# Substitutions in a nanobody designed against dihydropteroate synthase

The target is dihydropteroate synthase from Verrucomicrobiota.

Target sequence: MLDFARAGHFPVILMHGIAHELPEEEAHPSAAIANWLTSHIAQIGISPERIVIDPGIGFGTTRPQDAAILADLDPLLELGLPVLIGLSRKRVVRHLYPDADRDQASAVLAHAAWRNGAAILRLHELQPLQQILAQKN

Starting nanobody, numbered sequentially along the chain: EVQLVESGGGLVQAGESLRLSCAASGSISSFNRLGWYRQPPGKQREGVAAIINDERLKYAESVKGRFAISKANAKNTVYLQMNSLRPEDTAVYYCKVNRLLEHYWGQGTQVTVSS

Every structure and binding outcome described here is a computational prediction, not a measurement.

## Round 1: Leu100→Asn

The binder receives Leu100→Asn in CDR3, and predicted binding improves. Both residues pack against target Pro48 and Glu49 and share a backbone hydrogen bond with target Gly80, so the contacts do not explain the gain. This variant replaces the starting design as the reference, on which subsequent substitutions are made and judged.

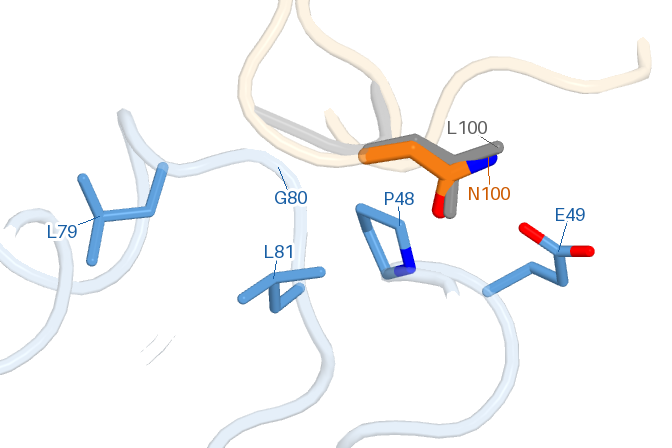
Leu100→Asn, with the old side chain gray, the new one orange, and target Pro48, Glu49 and Leu79 to Leu81 blue. Dashes in these pictures mark polar contacts in a single prediction; some don't hold up in repeat predictions, and the text doesn't count them.

## Round 2: Asn98→Thr

Asn98→Thr in CDR3 makes predicted binding weaker. Asparagine rests against target Glu78 and hydrogen-bonds to its backbone, whereas threonine here touches only target Gly80. Binder Tyr37 gains packing on Glu78, while binder Arg33 loses contact with target Leu77. The missing hydrogen bond may explain the decline, and Asn98 stays.

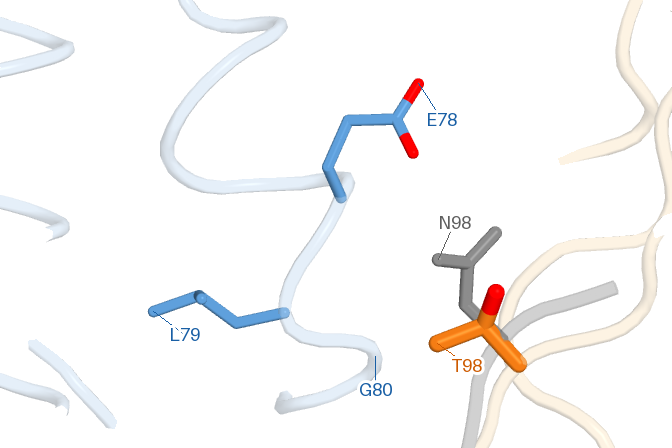
Asn98→Thr beside target Glu78, Leu79 and Gly80.

## Round 3: Leu101→Lys

For Leu101→Lys in CDR3, the predicted consequence is a large loss of binding. Leucine nestles among target Ile41, Pro48, Leu79 and Leu81, with a backbone hydrogen bond to Leu79. The variant cannot be placed reliably, probably because this hydrophobic patch accommodates a charge poorly. The reference stands.

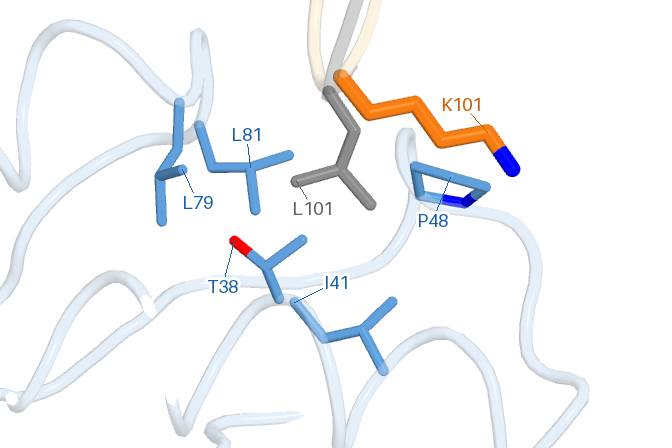
Leu101→Lys overlaid on the reference pose, with target Ile41, Pro48, Leu79 and Leu81.

## Round 4: Arg56→Val

CDR2 is changed by Arg56→Val, with essentially no net effect on predicted binding. Arginine hydrogen-bonds to the backbones of target Trp114 and Ala118 and lies against Trp114 and Arg115. Valine retains only the Arg115 contact, suggesting that those bonds add little overall. Arg56 is retained.

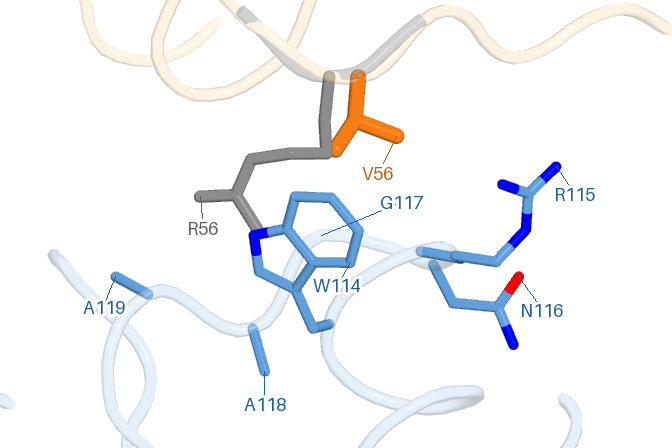
Arg56→Val beside the target segment from Trp114 to Ala119.

## Round 5: Asn98→Ile and Asn100→Pro

Together, Asn98→Ile and Asn100→Pro weaken modelled binding. Isoleucine still touches target Glu78, and proline meets target Pro48 and Leu81, but both positions forfeit their hydrogen bonds to the target backbone. Proline lacks a backbone NH, and isoleucine has no polar side-chain group.

Among other shifts, binder Asn32 gains a hydrogen bond to target Gly80, while binder Asn53 loses one to target Gly117. Neither substitution can be blamed individually, and both are dropped.

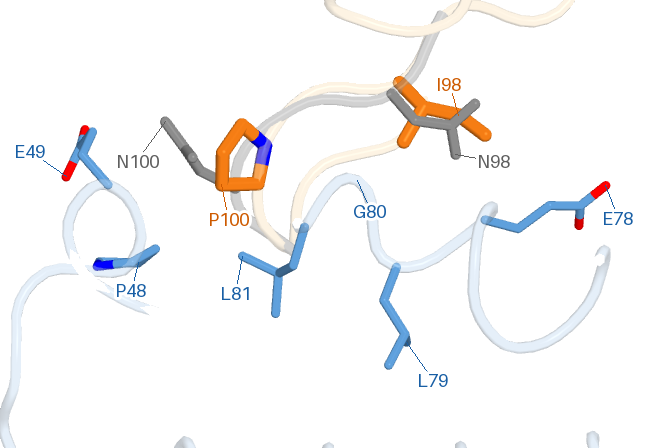
Asn98→Ile and Asn100→Pro with target Pro48, Glu49 and Glu78 to Leu81.

## Round 6: Asn98→His

The computed consequence of Asn98→His is a large loss of binding. No dependable complex emerges, so the reference stands. The bulkier ring may not fit where asparagine reaches the backbone of target Glu78.

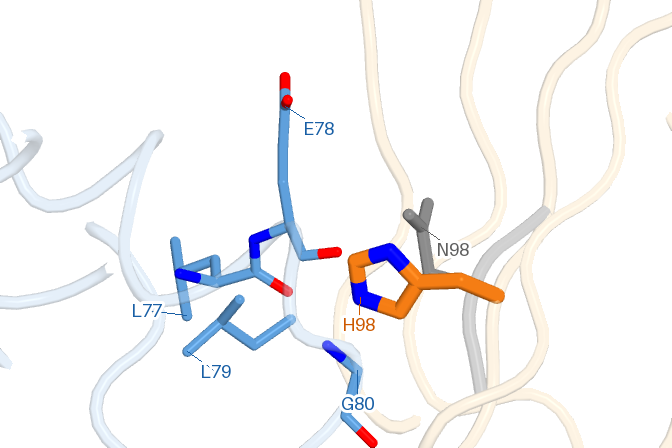
Asn98→His superposed on the reference pose, beside target Leu77 to Gly80.

## Round 7: Ile52→Leu, Arg99→Pro and Leu101→Ile

The binder takes Ile52→Leu in CDR2 with Arg99→Pro and Leu101→Ile in CDR3, and predicted binding is severely impaired. In the reference, binder Ile52 contacts target Leu77 and Gly117, binder Arg99 grazes target Leu79 and Gly80, and binder Leu101 occupies the hydrophobic patch. The variant has no reliable placement and is discarded. Proline may distort the loop, or altered branching may spoil packing, but these effects cannot be separated.

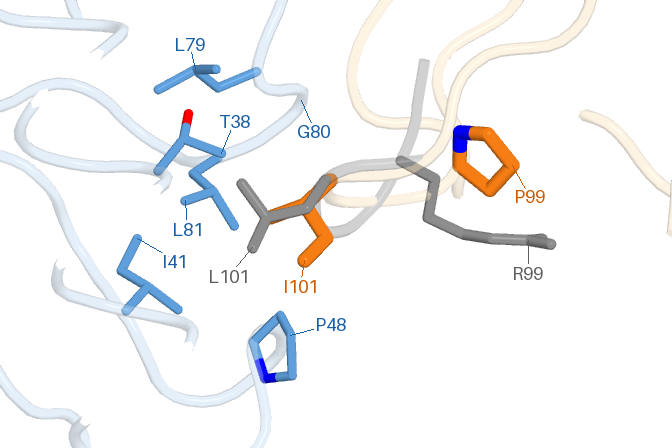
Arg99→Pro and Leu101→Ile overlaid on the reference pose, near target Ile41, Pro48 and Leu79 to Leu81.

## Round 8: Lys58→Glu

Lys58→Glu in CDR2 makes predicted binding far weaker. Lysine forms a salt bridge with target Asp74, and reversing its charge plausibly turns attraction into repulsion. The variant's binding geometry is uncertain, and Lys58 stays.

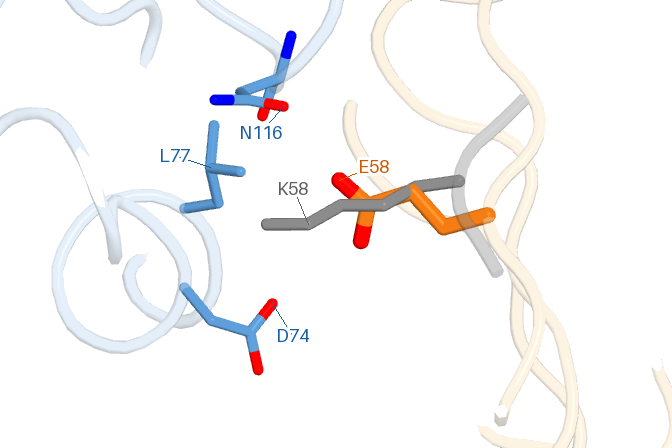
Lys58→Glu with target Asp74, Leu77 and Asn116.

## Round 9: Asn53→Ser and Leu101→Ile

Pairing Asn53→Ser in CDR2 with Leu101→Ile brings a large predicted loss of binding. No trustworthy pose results, and neither is kept. Serine may be too short to reproduce asparagine's hydrogen bond to the backbone of target Gly117. Isoleucine at binder position 101 also features in round 7, which casts suspicion on its shape without isolating its effect.

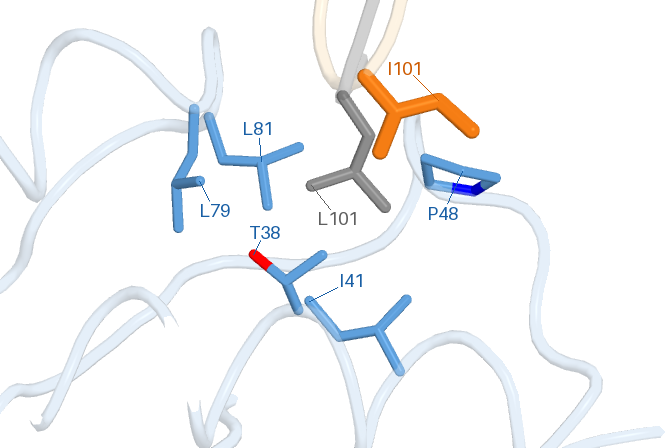
Leu101→Ile laid onto the reference pose, among target Ile41, Pro48, Leu79 and Leu81.

## Round 10: Asn32→Arg

CDR1 is changed by Asn32→Arg, and computed binding is enhanced. Asparagine touches only target Gly80, whereas arginine extends along the same loop to Leu81 and Pro82. No salt bridge appears, so the benefit probably comes from the longer side chain's reach. This variant becomes the reference.

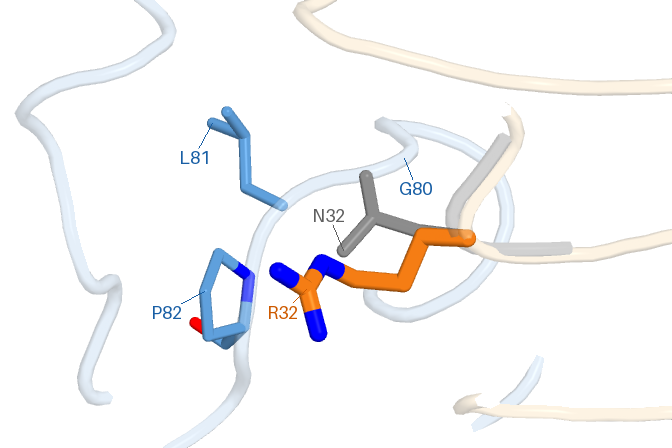
Asn32→Arg beside target Gly80, Leu81 and Pro82.

## Round 11: Arg33→Trp and Ile52→Val

Arg33→Trp in CDR1 and Ile52→Val in CDR2 together make predicted binding stronger. Tryptophan keeps arginine's packing on the target's helical Leu77 and Glu78 and adds Asp74. Valine preserves isoleucine's contacts with target Leu77 and Gly117, and binder Arg56 now also touches Gly117. The broad indole may cover the helix better, although its contribution is not isolated. Both substitutions enter the reference.

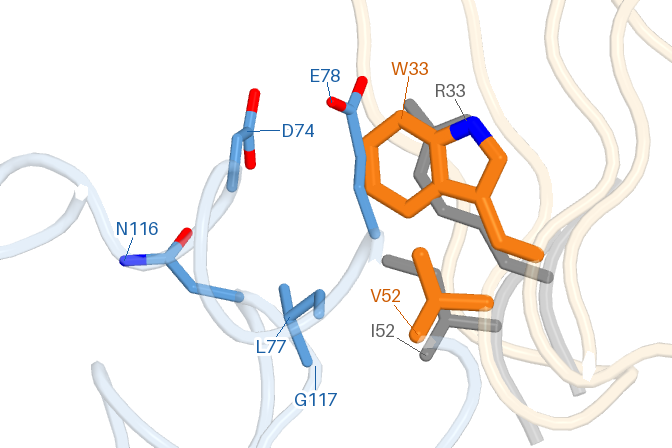
Arg33→Trp and Ile52→Val with target Asp74, Leu77, Glu78, Asn116 and Gly117.

## Round 12: Phe31→Tyr and Asn98→Thr

For Phe31→Tyr in CDR1 with Asn98→Thr, the prediction is no appreciable difference in binding. Neither aromatic residue contacts the target steadily. Unlike in round 2, threonine keeps the hydrogen bond to the backbone of target Glu78 and packs along Glu78, Leu79 and Gly80. Binder Lys58 and Asn100 also gain packing, but binder Arg56 loses its bond to target Ala118. The extra contacts bring no evident benefit, and the reference stands.

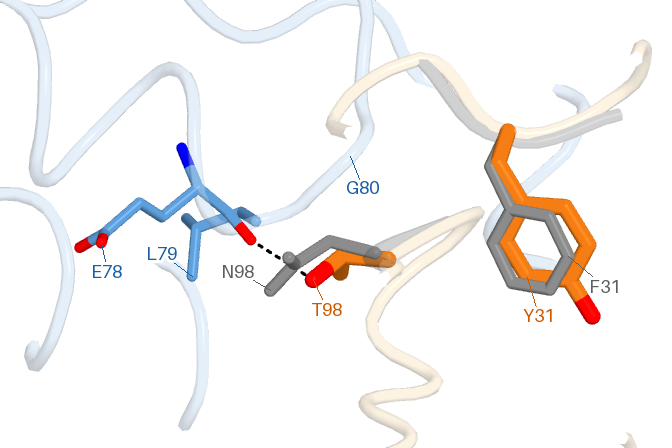
Phe31→Tyr and Asn98→Thr, shown with target Glu78, Leu79 and Gly80.

## Round 13: Lys96→Arg and Leu101→Asp

CDR3 receives Lys96→Arg and Leu101→Asp, and modelled binding deteriorates sharply. The variant finds no dependable pose and is dropped. Binder Lys96 only brushes target Glu78 in this reference, so the likelier cause is a carboxylate replacing leucine in the hydrophobic patch, consistent with round 3.

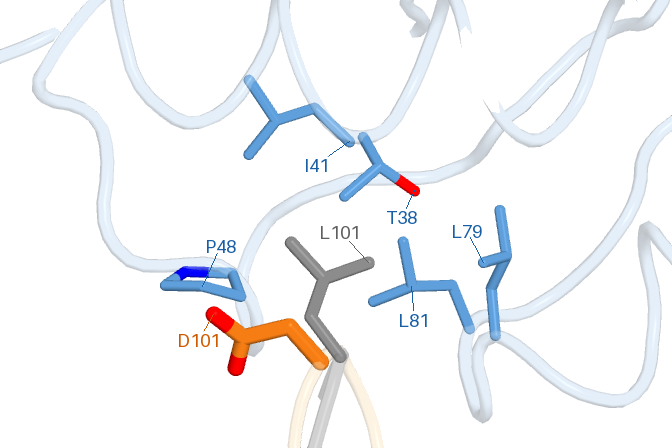
Leu101→Asp superposed on the reference pose, with target Ile41, Pro48, Leu79 and Leu81.

## Round 14: Arg32→Val

Arg32→Val makes expected binding weaker. Valine still meets target Gly80 and Leu81 but no longer reaches Pro82, and binder Arg56 loses its contact with target Gly117. This supports the inference that length matters here, and Arg32 stays.

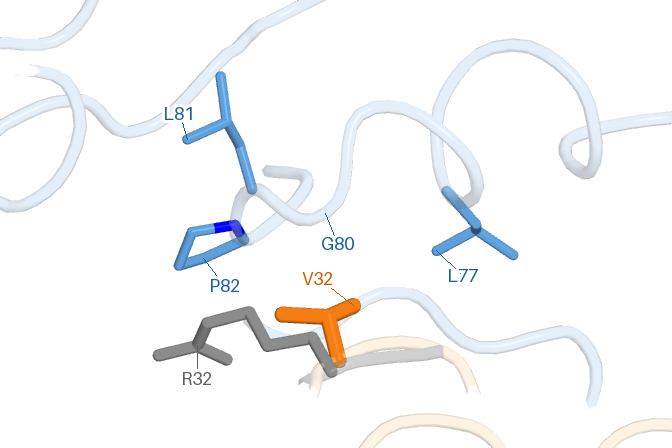
Arg32→Val with target Leu77, Gly80, Leu81 and Pro82.

## Round 15: Lys58→Thr

The predicted consequence of Lys58→Thr is a large loss of binding. Besides its salt bridge to target Asp74, lysine in this reference lies against target Asn116 and hydrogen-bonds to its backbone. The variant cannot be positioned with confidence and is discarded. Because a neutral replacement also fares badly, losing lysine's own interactions probably matters beyond any repulsion in round 8.

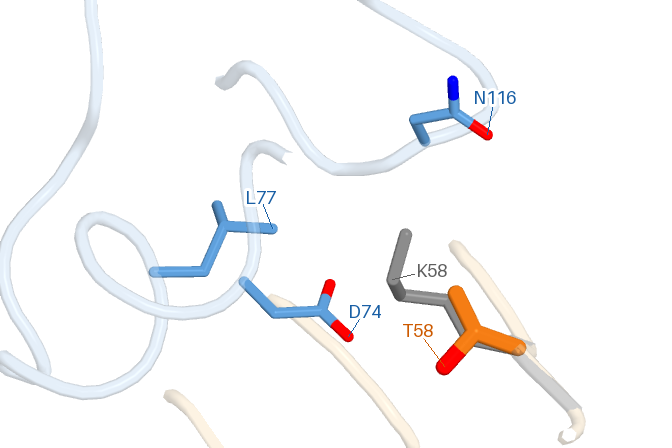
Lys58→Thr overlaid on the reference pose, near target Asp74, Leu77 and Asn116.

## Round 16: Glu55→Asp, Asn98→Thr and His103→Gln

The binder takes Glu55→Asp in CDR2 with Asn98→Thr and His103→Gln in CDR3, and predicted binding improves. Threonine again holds the backbone of target Glu78 and adds packing on Leu79 and Gly80. Binder positions 55 and 103 have no steady target contact before or after. The same threonine contacts accompany no gain in round 12, so they do not fully explain this one. All three substitutions are kept.

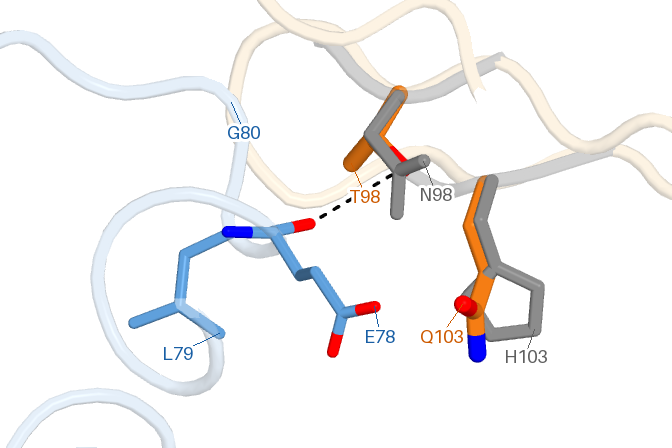
Asn98→Thr and His103→Gln, shown with target Glu78, Leu79 and Gly80.

## The combined substitutions

The best design carries Asn32→Arg, Arg33→Trp, Ile52→Val, Glu55→Asp, Asn98→Thr, Leu100→Asn and His103→Gln. Its interface is confidently modelled, and its predicted binding is far better than that of the starting nanobody.

Final sequence: EVQLVESGGGLVQAGESLRLSCAASGSISSFRWLGWYRQPPGKQREGVAAIVNDDRLKYAESVKGRFAISKANAKNTVYLQMNSLRPEDTAVYYCKVTRNLEQYWGQGTQVTVSS

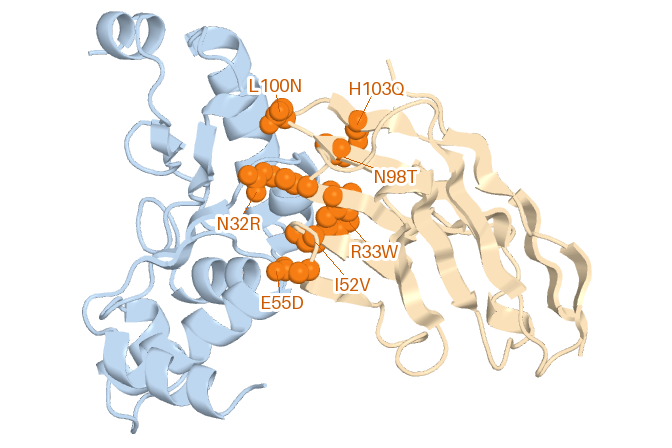
The final complex, with the target pale blue, the binder pale orange and side chains that differ from the start as orange spheres.

## What the predictions favor

The predictions favor two apparent anchors on the binder: Leu101 among target Ile41, Pro48, Leu79 and Leu81, and the long, positive Lys58 beside target Asp74. Packing appears to benefit from a long side chain at binder position 32 that reaches target Pro82, and from binder Trp33 paired with Val52 over target Leu77.

In the best design, target Glu78 receives a hydrogen bond from binder framework residue Tyr37 and a salt bridge from binder Lys96. Binder position 98 suits a small polar residue that can bond to the Glu78 backbone, which threonine manages only in the later backgrounds. Asparagine is preferred to leucine at binder position 100, while position 56 tolerates valine.

On the binder, the predictions disfavor charge at 101, acidic or short neutral residues at 58, histidine at 98 and valine at 32. Isoleucine at 101 and proline at 99 or 100 also warrant caution, although they appear only alongside other substitutions.